User: The target is Mini-ribonuclease 3 from Bacillota: MEENIIKRDPKLMSPLQLAYIGDVVYELYVRSFLVETTDLNVNQLHKNAVKFVKAEAQAEVAKEIMDILSDEEVRIFKRGRNAKSGSIPKNAKLIDYKHATGFESLLGYLYILNRKERIDELFEIAKKFIKR

The starting design is an 82-residue minibinder: GKSEKEKAKELYRRFKKFLIALLKLALELLNNNFDPDELRRLMKKQMKKFEKRLKRKVKEGDDDDDEDDMAEALAEMRKAAQ

This is the structural model for those sequences.
């Protein structure tokens, strides 16, 4: 039997539901990239992973990809960026947090729709910010 | 013996299997209307605990399958979500 992904319409999911899925998806992509492309030890990989998944880094990626997003993708990103959050990050600027939430919402959306090739394309841009 | 770099690669490959299983459970819980903020908290907790356990296992050369450890972590999350 093939693995079943829950087939829920992600346009009906809340932006935070999408973002918290996208958070884990991005962690997978960053860690996989670092493992595949470096000889870093455990501590170095941890430090690099944290550096690239934090809100400030994700906000930079989000700004870089805006001009290549489709109208559909822009709408999902903006819903995530504008989402009301119950928690305010202590050590992150609000604008970076909002952009990171939009980015993660977009990744969650694409993941649930099984649009792996599109996530791969966006991650190629993210790699520019994951330099050794 | 394995180098420190080989240990790091082994750790992340095993952690990836866990994260995929965690995503499947997260989607299941969201489909059952579980609160997303609480889901985020539970996921982060289990990710941190599981990565710490894998670091110890890899350091000690424990090559045993992680299936039981993953099942335990996911079961704790399901119980906390009730």
């Amino acid at each position: 039997m093939e693995e079943n992904i829950i087939k829920r319409d992600p346009k009906l999911m809340s932006p935070l539901q999408l973002a918290y899925i996208g958070d884990v998806v991005y962690e997978l992509y960053v860690r996989s990239f670092l493992v595949e492309t470096t000889d870093l030890n455990v501590n170095q990989l941890h430090k690099n992973a944290v550096k690239f998944v934090k809100a400030e880094a994700q906000a930079e990626v989000a700004k870089e990809i805006m001009d290549i997003l489709s109208d559909e993708e822009v709408r999902i990103f903006k819903r995530g960026r504008n989402a009301k959050s119950g928690s305010i990050p202590k050590n992150a600027k609000l604008i970076d947090y909002k952009h990171a939430t939009g980015f993660e919402s977009l990744l969650g959306y694409l993941y649930i729709l099984n649009r792996k090739e599109r996530i791969d394309e966006l991650f190629e841009i993210a790699k520019k910010f994951i330099k050794r | 013996g394995k180098s420190e770099k080989e240990k790091a690669k082994e750790l992340y490959r095993r952690f990836k299997k866990f994260l995929i299983a965690l995503l499947k459970l997260a989607l299941e819980l969201l489909n059952n209307n579980f609160d997303p903020d609480e889901l985020r908290r539970l996921m982060k907790k289990q990710m941190k605990k599981f990565e710490k356990r894998l670091k110890r296992k890899v350091k000690e050369g424990d090559d045993d399958d992680d299936e039981d450890d993953m099942a335990e972590a996911l079961a704790e999350m399901r119980k906390a979500a009730q």

Where does it sit?

Advisor: Its first two helices cover a mostly helical site, including the target's hydrophobic Y20, I21, V24, L28, V35 and V42 and charged D23, E27 and R31. All structures and substitution effects here are inferred from computational predictions, not measured. Each trial modifies the parent, the best design so far.

User: What does L11->F/K24->A do to the binder?

Advisor: In helix 1, L11 touches target V42, while K24 has no stable partner. The pair is predicted to be harmful. F11 still meets V42, but binder L30 loses its backbone hydrogen bond to target R8, suggesting a shifted fit.

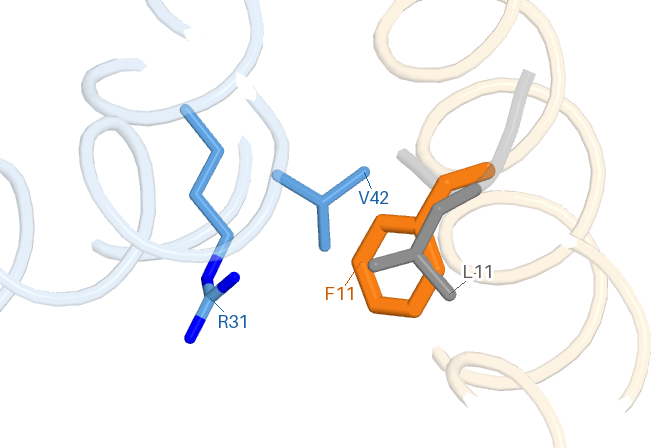
L11->F near target R31 and V42, with the old side chain gray, the new one orange and target residues blue. Throughout, dashed lines are the polar contacts of just the one model drawn; a bond that most other predictions lack is treated as absent in the text.

User: And K9->Y/K16->W/K24->R?

Advisor: Along helix 1, K9 touches target V35, K16 touches target L28, and K24 makes no lasting contact. The calculation strongly disfavors this set. No reliable placement emerges, perhaps because the aromatic rings crowd the interface.

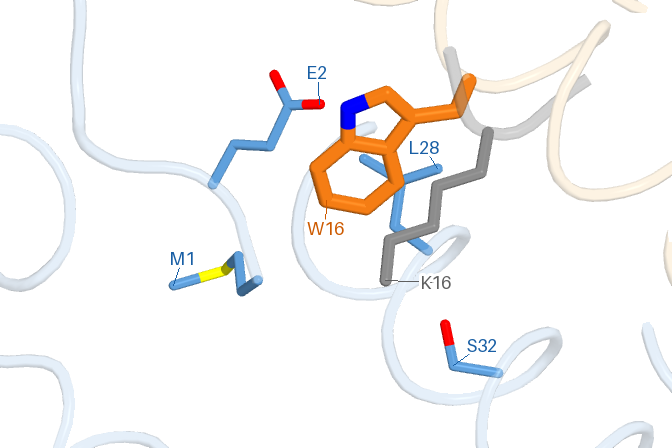
K16->W with target L28 and S32.

User: What about K24->Q/R40->S?

Advisor: K24 has no regular partner, while R40 in helix 2 rests against target Y20. This is expected to hurt badly. S40 still touches Y20, but binder K44 loses its salt bridge to target D23. The long arginine may support this region.

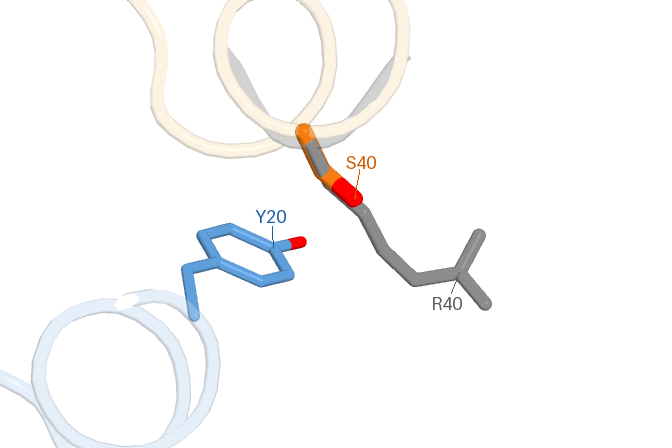
R40->S beside target Y20.

User: How does E4->K/Y12->F/P36->V fare?

Advisor: E4 touches target N41, Y12 target R31 and V35, and P36, early in helix 2, target Q17 and Y20. The combination is computed to be unfavorable. Those contacts persist, with F12 adding target S32 and V36 adding target L16, so contacts do not explain the result.

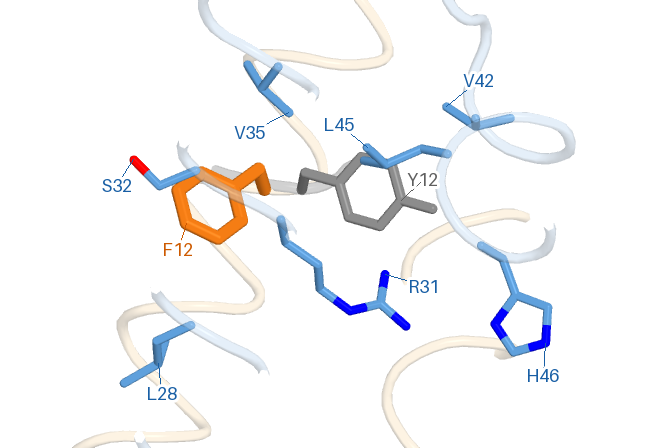
Y12->F among target R31, S32 and V35.

User: And A8->F/K9->G?

Advisor: In helix 1, A8 lies against target N41 and V42, and K9 against target V35. These substitutions are predicted to be very harmful. The binder's placement becomes uncertain. Phenylalanine may not fit alanine's space, and glycine may loosen the helix.

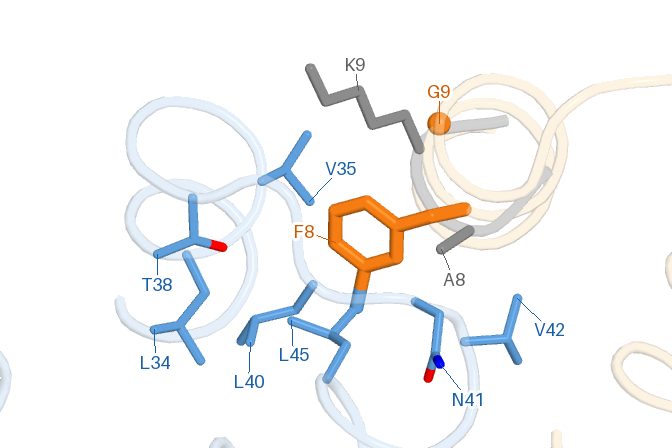
A8->F/K9->G near target V35, N41 and V42.

User: What happens with N32->G/M43->Q?

Advisor: Loop residue N32 has no stable partner; M43 in helix 2 touches target Y20 and V24. The pair is predicted to be helpful and is carried forward. Q43 keeps both contacts and hydrogen-bonds to Y20's backbone, while G32 grazes target R8 and Q17. Binder F34 now meets target Q17 and Y20, and binder R40 hydrogen-bonds to target Y97. The amide may anchor the helix while glycine lets the loop settle, but their effects cannot be separated.

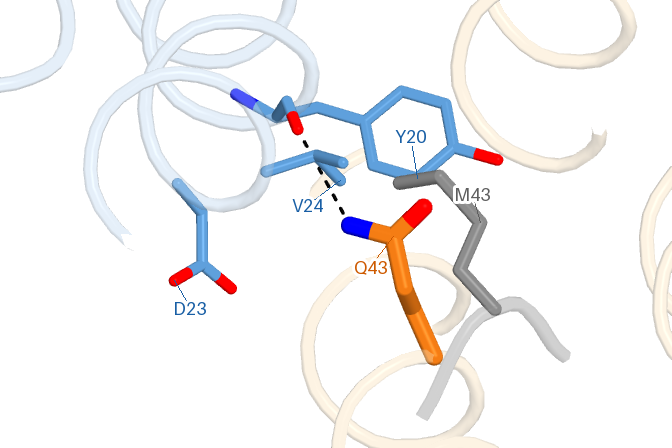
M43->Q with target Y20, D23 and V24.

User: What about D37->E/K44->R/K55->M?

Advisor: All lie in helix 2. D37 contacts the target's S85, G86 and S87 loop, K44 forms a salt bridge with target D23, and K55 touches target V42. The calculation favors this set, making it the parent. E37 adds hydrogen bonds to target S87, R44 bridges both target D23 and E104, and M55 adds target H46. Longer reach, a broader charged group and a nonpolar neighbor for V42 could each contribute.

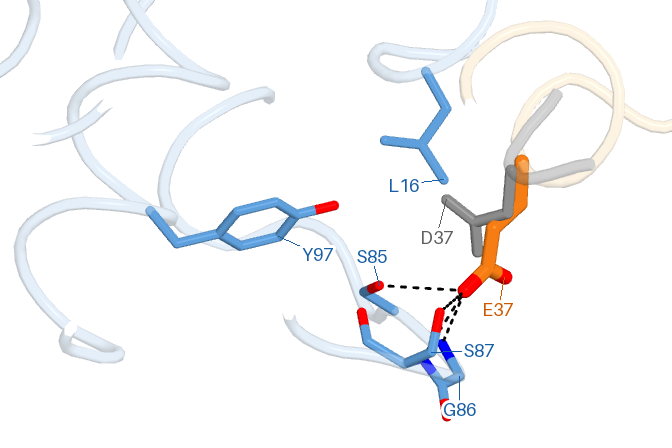
D37->E beside target S85, G86 and S87.

User: And Y12->F/I20->N?

Advisor: Y12 now touches target R31, S32 and V35, hydrogen-bonding to S32; binder I20 has no lasting contact. The pair is predicted to be harmless, and the parent stays. F12 retains the packing without the hydrogen bond, suggesting the hydroxyl is dispensable. N20 only brushes target L28.

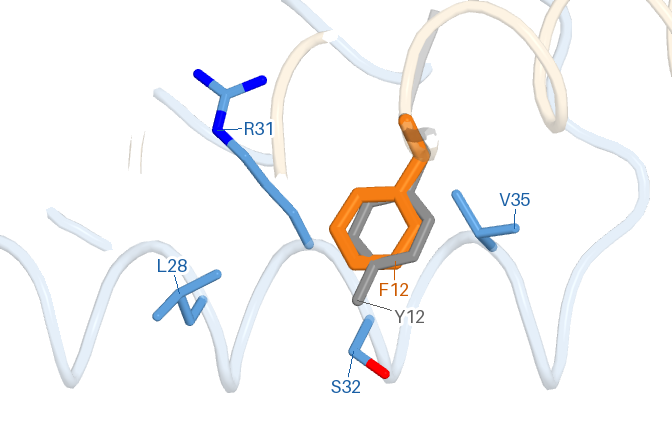
Y12->F with target L28, R31, S32 and V35.

User: How about Y12->F/L27->K/L39->A?

Advisor: Y12 has those same partners, L27 skims target I21, Y111 and I112, and L39 touches target Y20. The computed effect is neutral. F12 keeps its packing, K27 grazes target I5 and I6, and A39 still reaches Y20. Neither leucine seems essential.

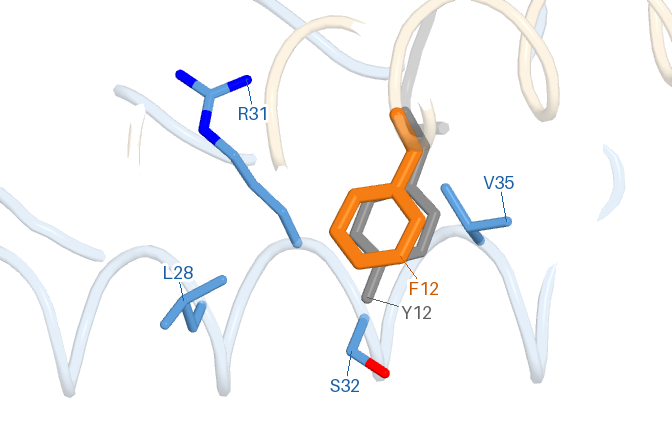
Y12->F near target R31, S32 and V35.

User: And Y12->F/L23->I?

Advisor: Y12 sits at target R31, S32 and V35, and L23, farther along helix 1, at target V24 and Y111. This is expected neither to help nor to hurt. F12 adds target L28, and I23 keeps leucine's partners, although binder R40 loses its bond to target Y97. Similar hydrophobic shapes probably serve equally well.

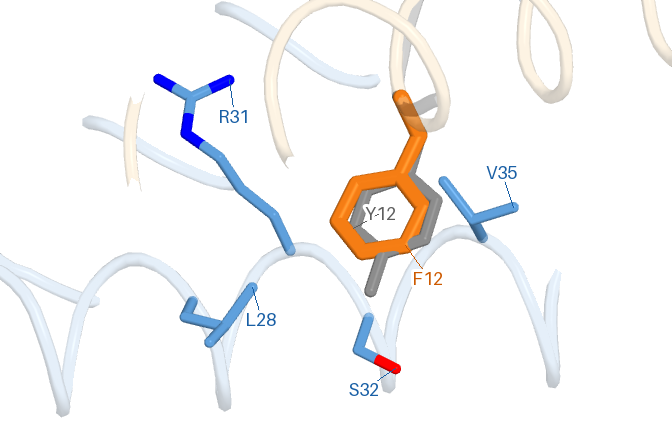
Y12->F alongside target L28, R31, S32 and V35.

User: What does L11->F/L27->K do?

Advisor: L11 touches target V42, and L27 lightly meets target I21, Y111 and I112. The calculation shows no clear preference. F11 keeps V42, and K27 lies against Y111, plausibly through its hydrocarbon stem. F11 is thus tolerated here, despite belonging to a disfavored pair earlier.

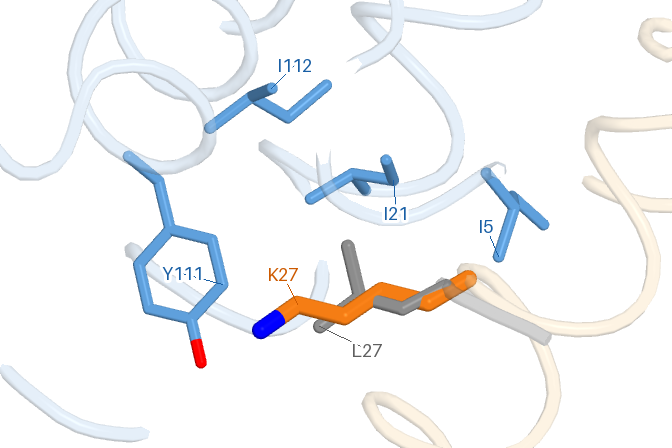
L27->K near target I21, Y111 and I112.

User: And Y12->F/M77->I?

Advisor: Y12 contacts target R31, S32 and V35, while M77 in helix 3 reaches target Y20. These substitutions are predicted to be harmless, leaving the parent unchanged. F12 again preserves the packing, and I77 scarcely reaches Y20, suggesting that helix 3's contact is secondary.

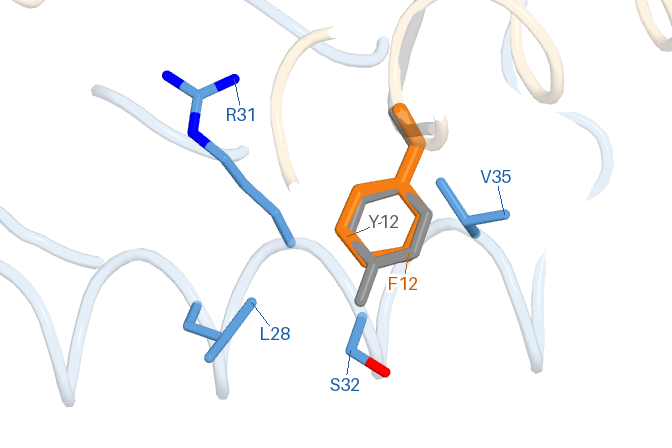
Y12->F beside target R31, S32 and V35.

User: What about L19->Y/R44->H/M55->N?

Advisor: L19 touches target V24, E27 and L28, R44 pairs with target D23 and E104, and M55 meets target V42 and H46. This is computed to be highly unfavorable. Y19 hydrogen-bonds to target E27 and R31 but leaves V24, H44 loses both salt bridges, and N55 loses H46. The new polar bonds apparently cannot repay the lost packing and charge pairing.

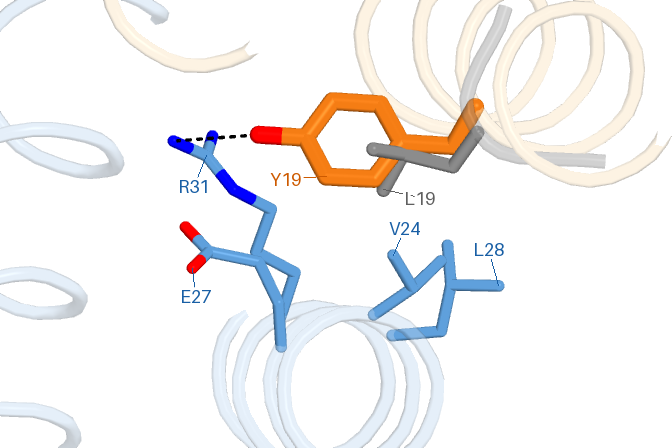
L19->Y among target V24, E27, L28 and R31.

User: How does L19->D/L23->M/E51->R fare?

Advisor: L19 and L23 share target V24, while E51 forms a salt bridge with target R31 and a hydrogen bond with target H46. The set is expected to hurt severely, and no dependable complex emerges. Repulsion is plausible: D19 would face target E27, and R51 would face target R31.

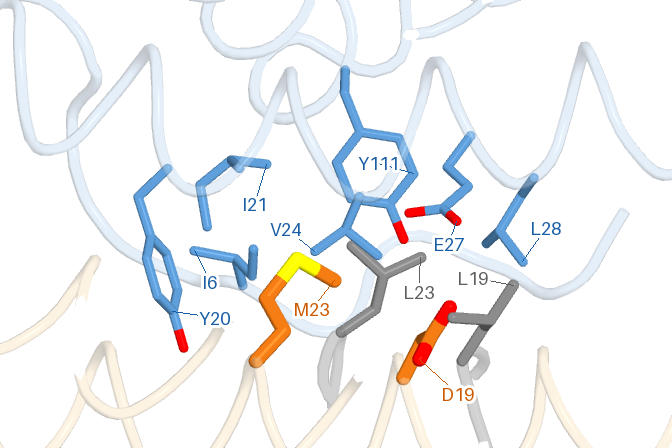
L19->D/L23->M near target V24, E27, L28 and Y111.

User: And L27->A/L29->P/M47->Y?

Advisor: L27 grazes target I21, Y111 and I112, L29 grazes target Y20, and M47 rests on target E27. The calculation heavily disfavors this trial. A27 meets target I6 and Y47 hydrogen-bonds to target D23, but P29 has no stable partner, and binder L30 loses target M13 and I21. Proline, lacking a backbone hydrogen-bond donor, may distort helix 1.

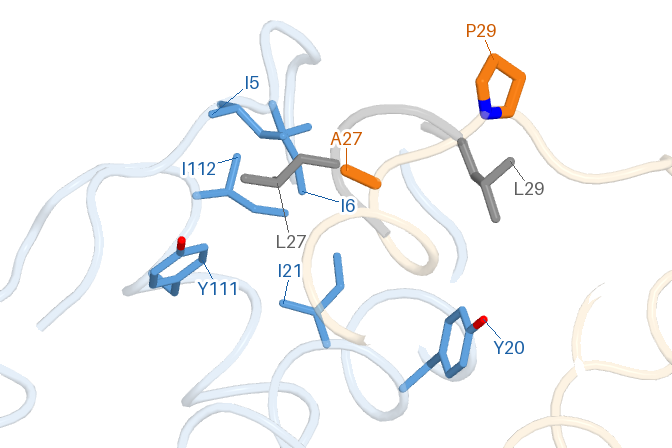
L27->A/L29->P with target I6, Y20 and I21.

User: What happens with A26->I/M55->L/K59->H?

Advisor: A26 touches target Y20, and M55 target V42 and H46. K59 also meets V42 and hydrogen-bonds to target N43. This is predicted to be very harmful. I26 and L55 keep their partners, but H59 loses both, and binder Q43 leaves target V24. Histidine's shorter reach or crowding near Y20 could be responsible.

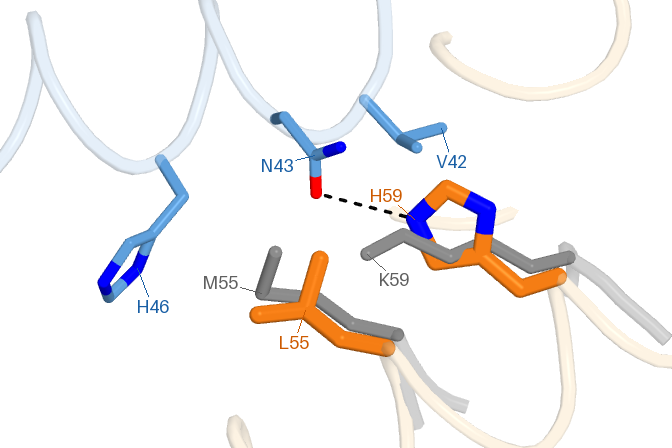
M55->L/K59->H near target V42, N43 and H46.

User: And Q43->F/R44->K?

Advisor: Q43 touches target Y20 and V24 and bonds to Y20's backbone; R44 bridges target D23 and E104. The pair is computed to be strongly unfavorable. F43 keeps the packing without the hydrogen bond, and K44 pairs only with D23. Packing and positive charge alone seem unable to replace this polar network.

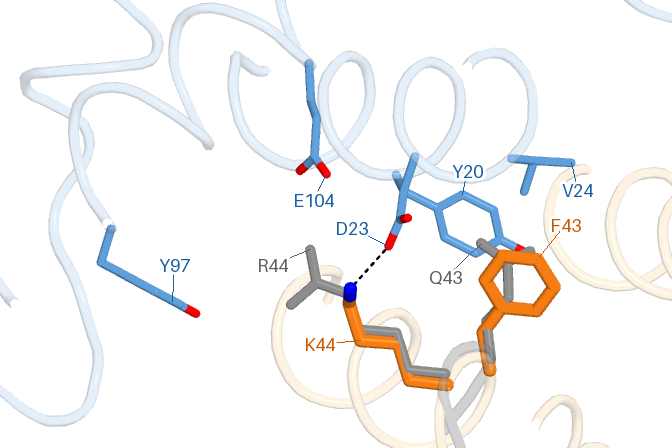
Q43->F/R44->K with target Y20, D23, V24 and E104.

User: What about L23->Y/R40->N/M55->F?

Advisor: L23 touches target V24 and Y111, and M55 target V42 and H46. R40 hydrogen-bonds to target Y97 and T101 and pairs with target E104. These substitutions are expected to hurt greatly. N40 instead meets target Y20 and D23, Y23 trades V24 for target M1 and I21, and F55 trades H46 for target N43. Losing arginine's network is a likely cause, though the larger rings may contribute.

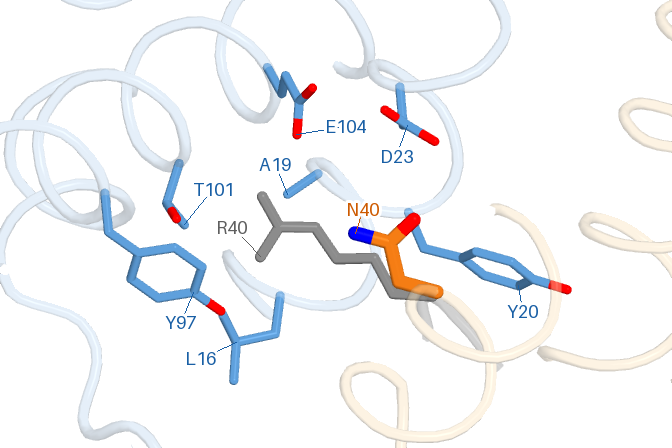
R40->N among target Y20, D23, Y97, T101 and E104.

User: Which design comes out best?

Advisor: The one carrying N32->G/D37->E/M43->Q/K44->R/K55->M, which the calculation strongly favors over the start: GKSEKEKAKELYRRFKKFLIALLKLALELLNGNFDPEELRRLQRKQMKKFEKRLMRKVKEGDDDDDEDDMAEALAEMRKAAQ

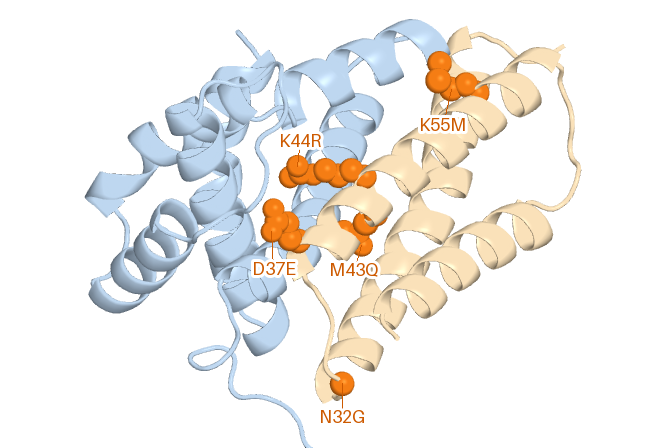
The final complex, with the target pale blue, the binder pale orange and side chains that differ from the start as orange spheres.

User: What does this target want from a binder?

Advisor: The predictions favor hydrophobic packing from helix 1 alongside long polar side chains from helix 2. Since every trial combines substitutions, individual preferences remain inferences.

On helix 1, they favor small residues at 8 and 26, either tyrosine or phenylalanine at 12, and aliphatic side chains at 19 and 23 over target V24. Glycine at 32 appears to suit the following loop.

On helix 2, they favor E37 for the target's S85 to S87 loop, Q43 for the backbone of target Y20, and R40 and R44 for the acidic patch of target D23 and E104. Farther along, binder E51 complements target R31, while binder M55 and K59 cover target V42, N43 and H46.

Binder positions 20, 27, 39 and 77 appear more forgiving. The predictions disfavor combinations that shorten the two arginines, place like charges opposite target E27 or R31, add bulky rings at binder 8, 9 or 16, or put glycine or proline within helix 1.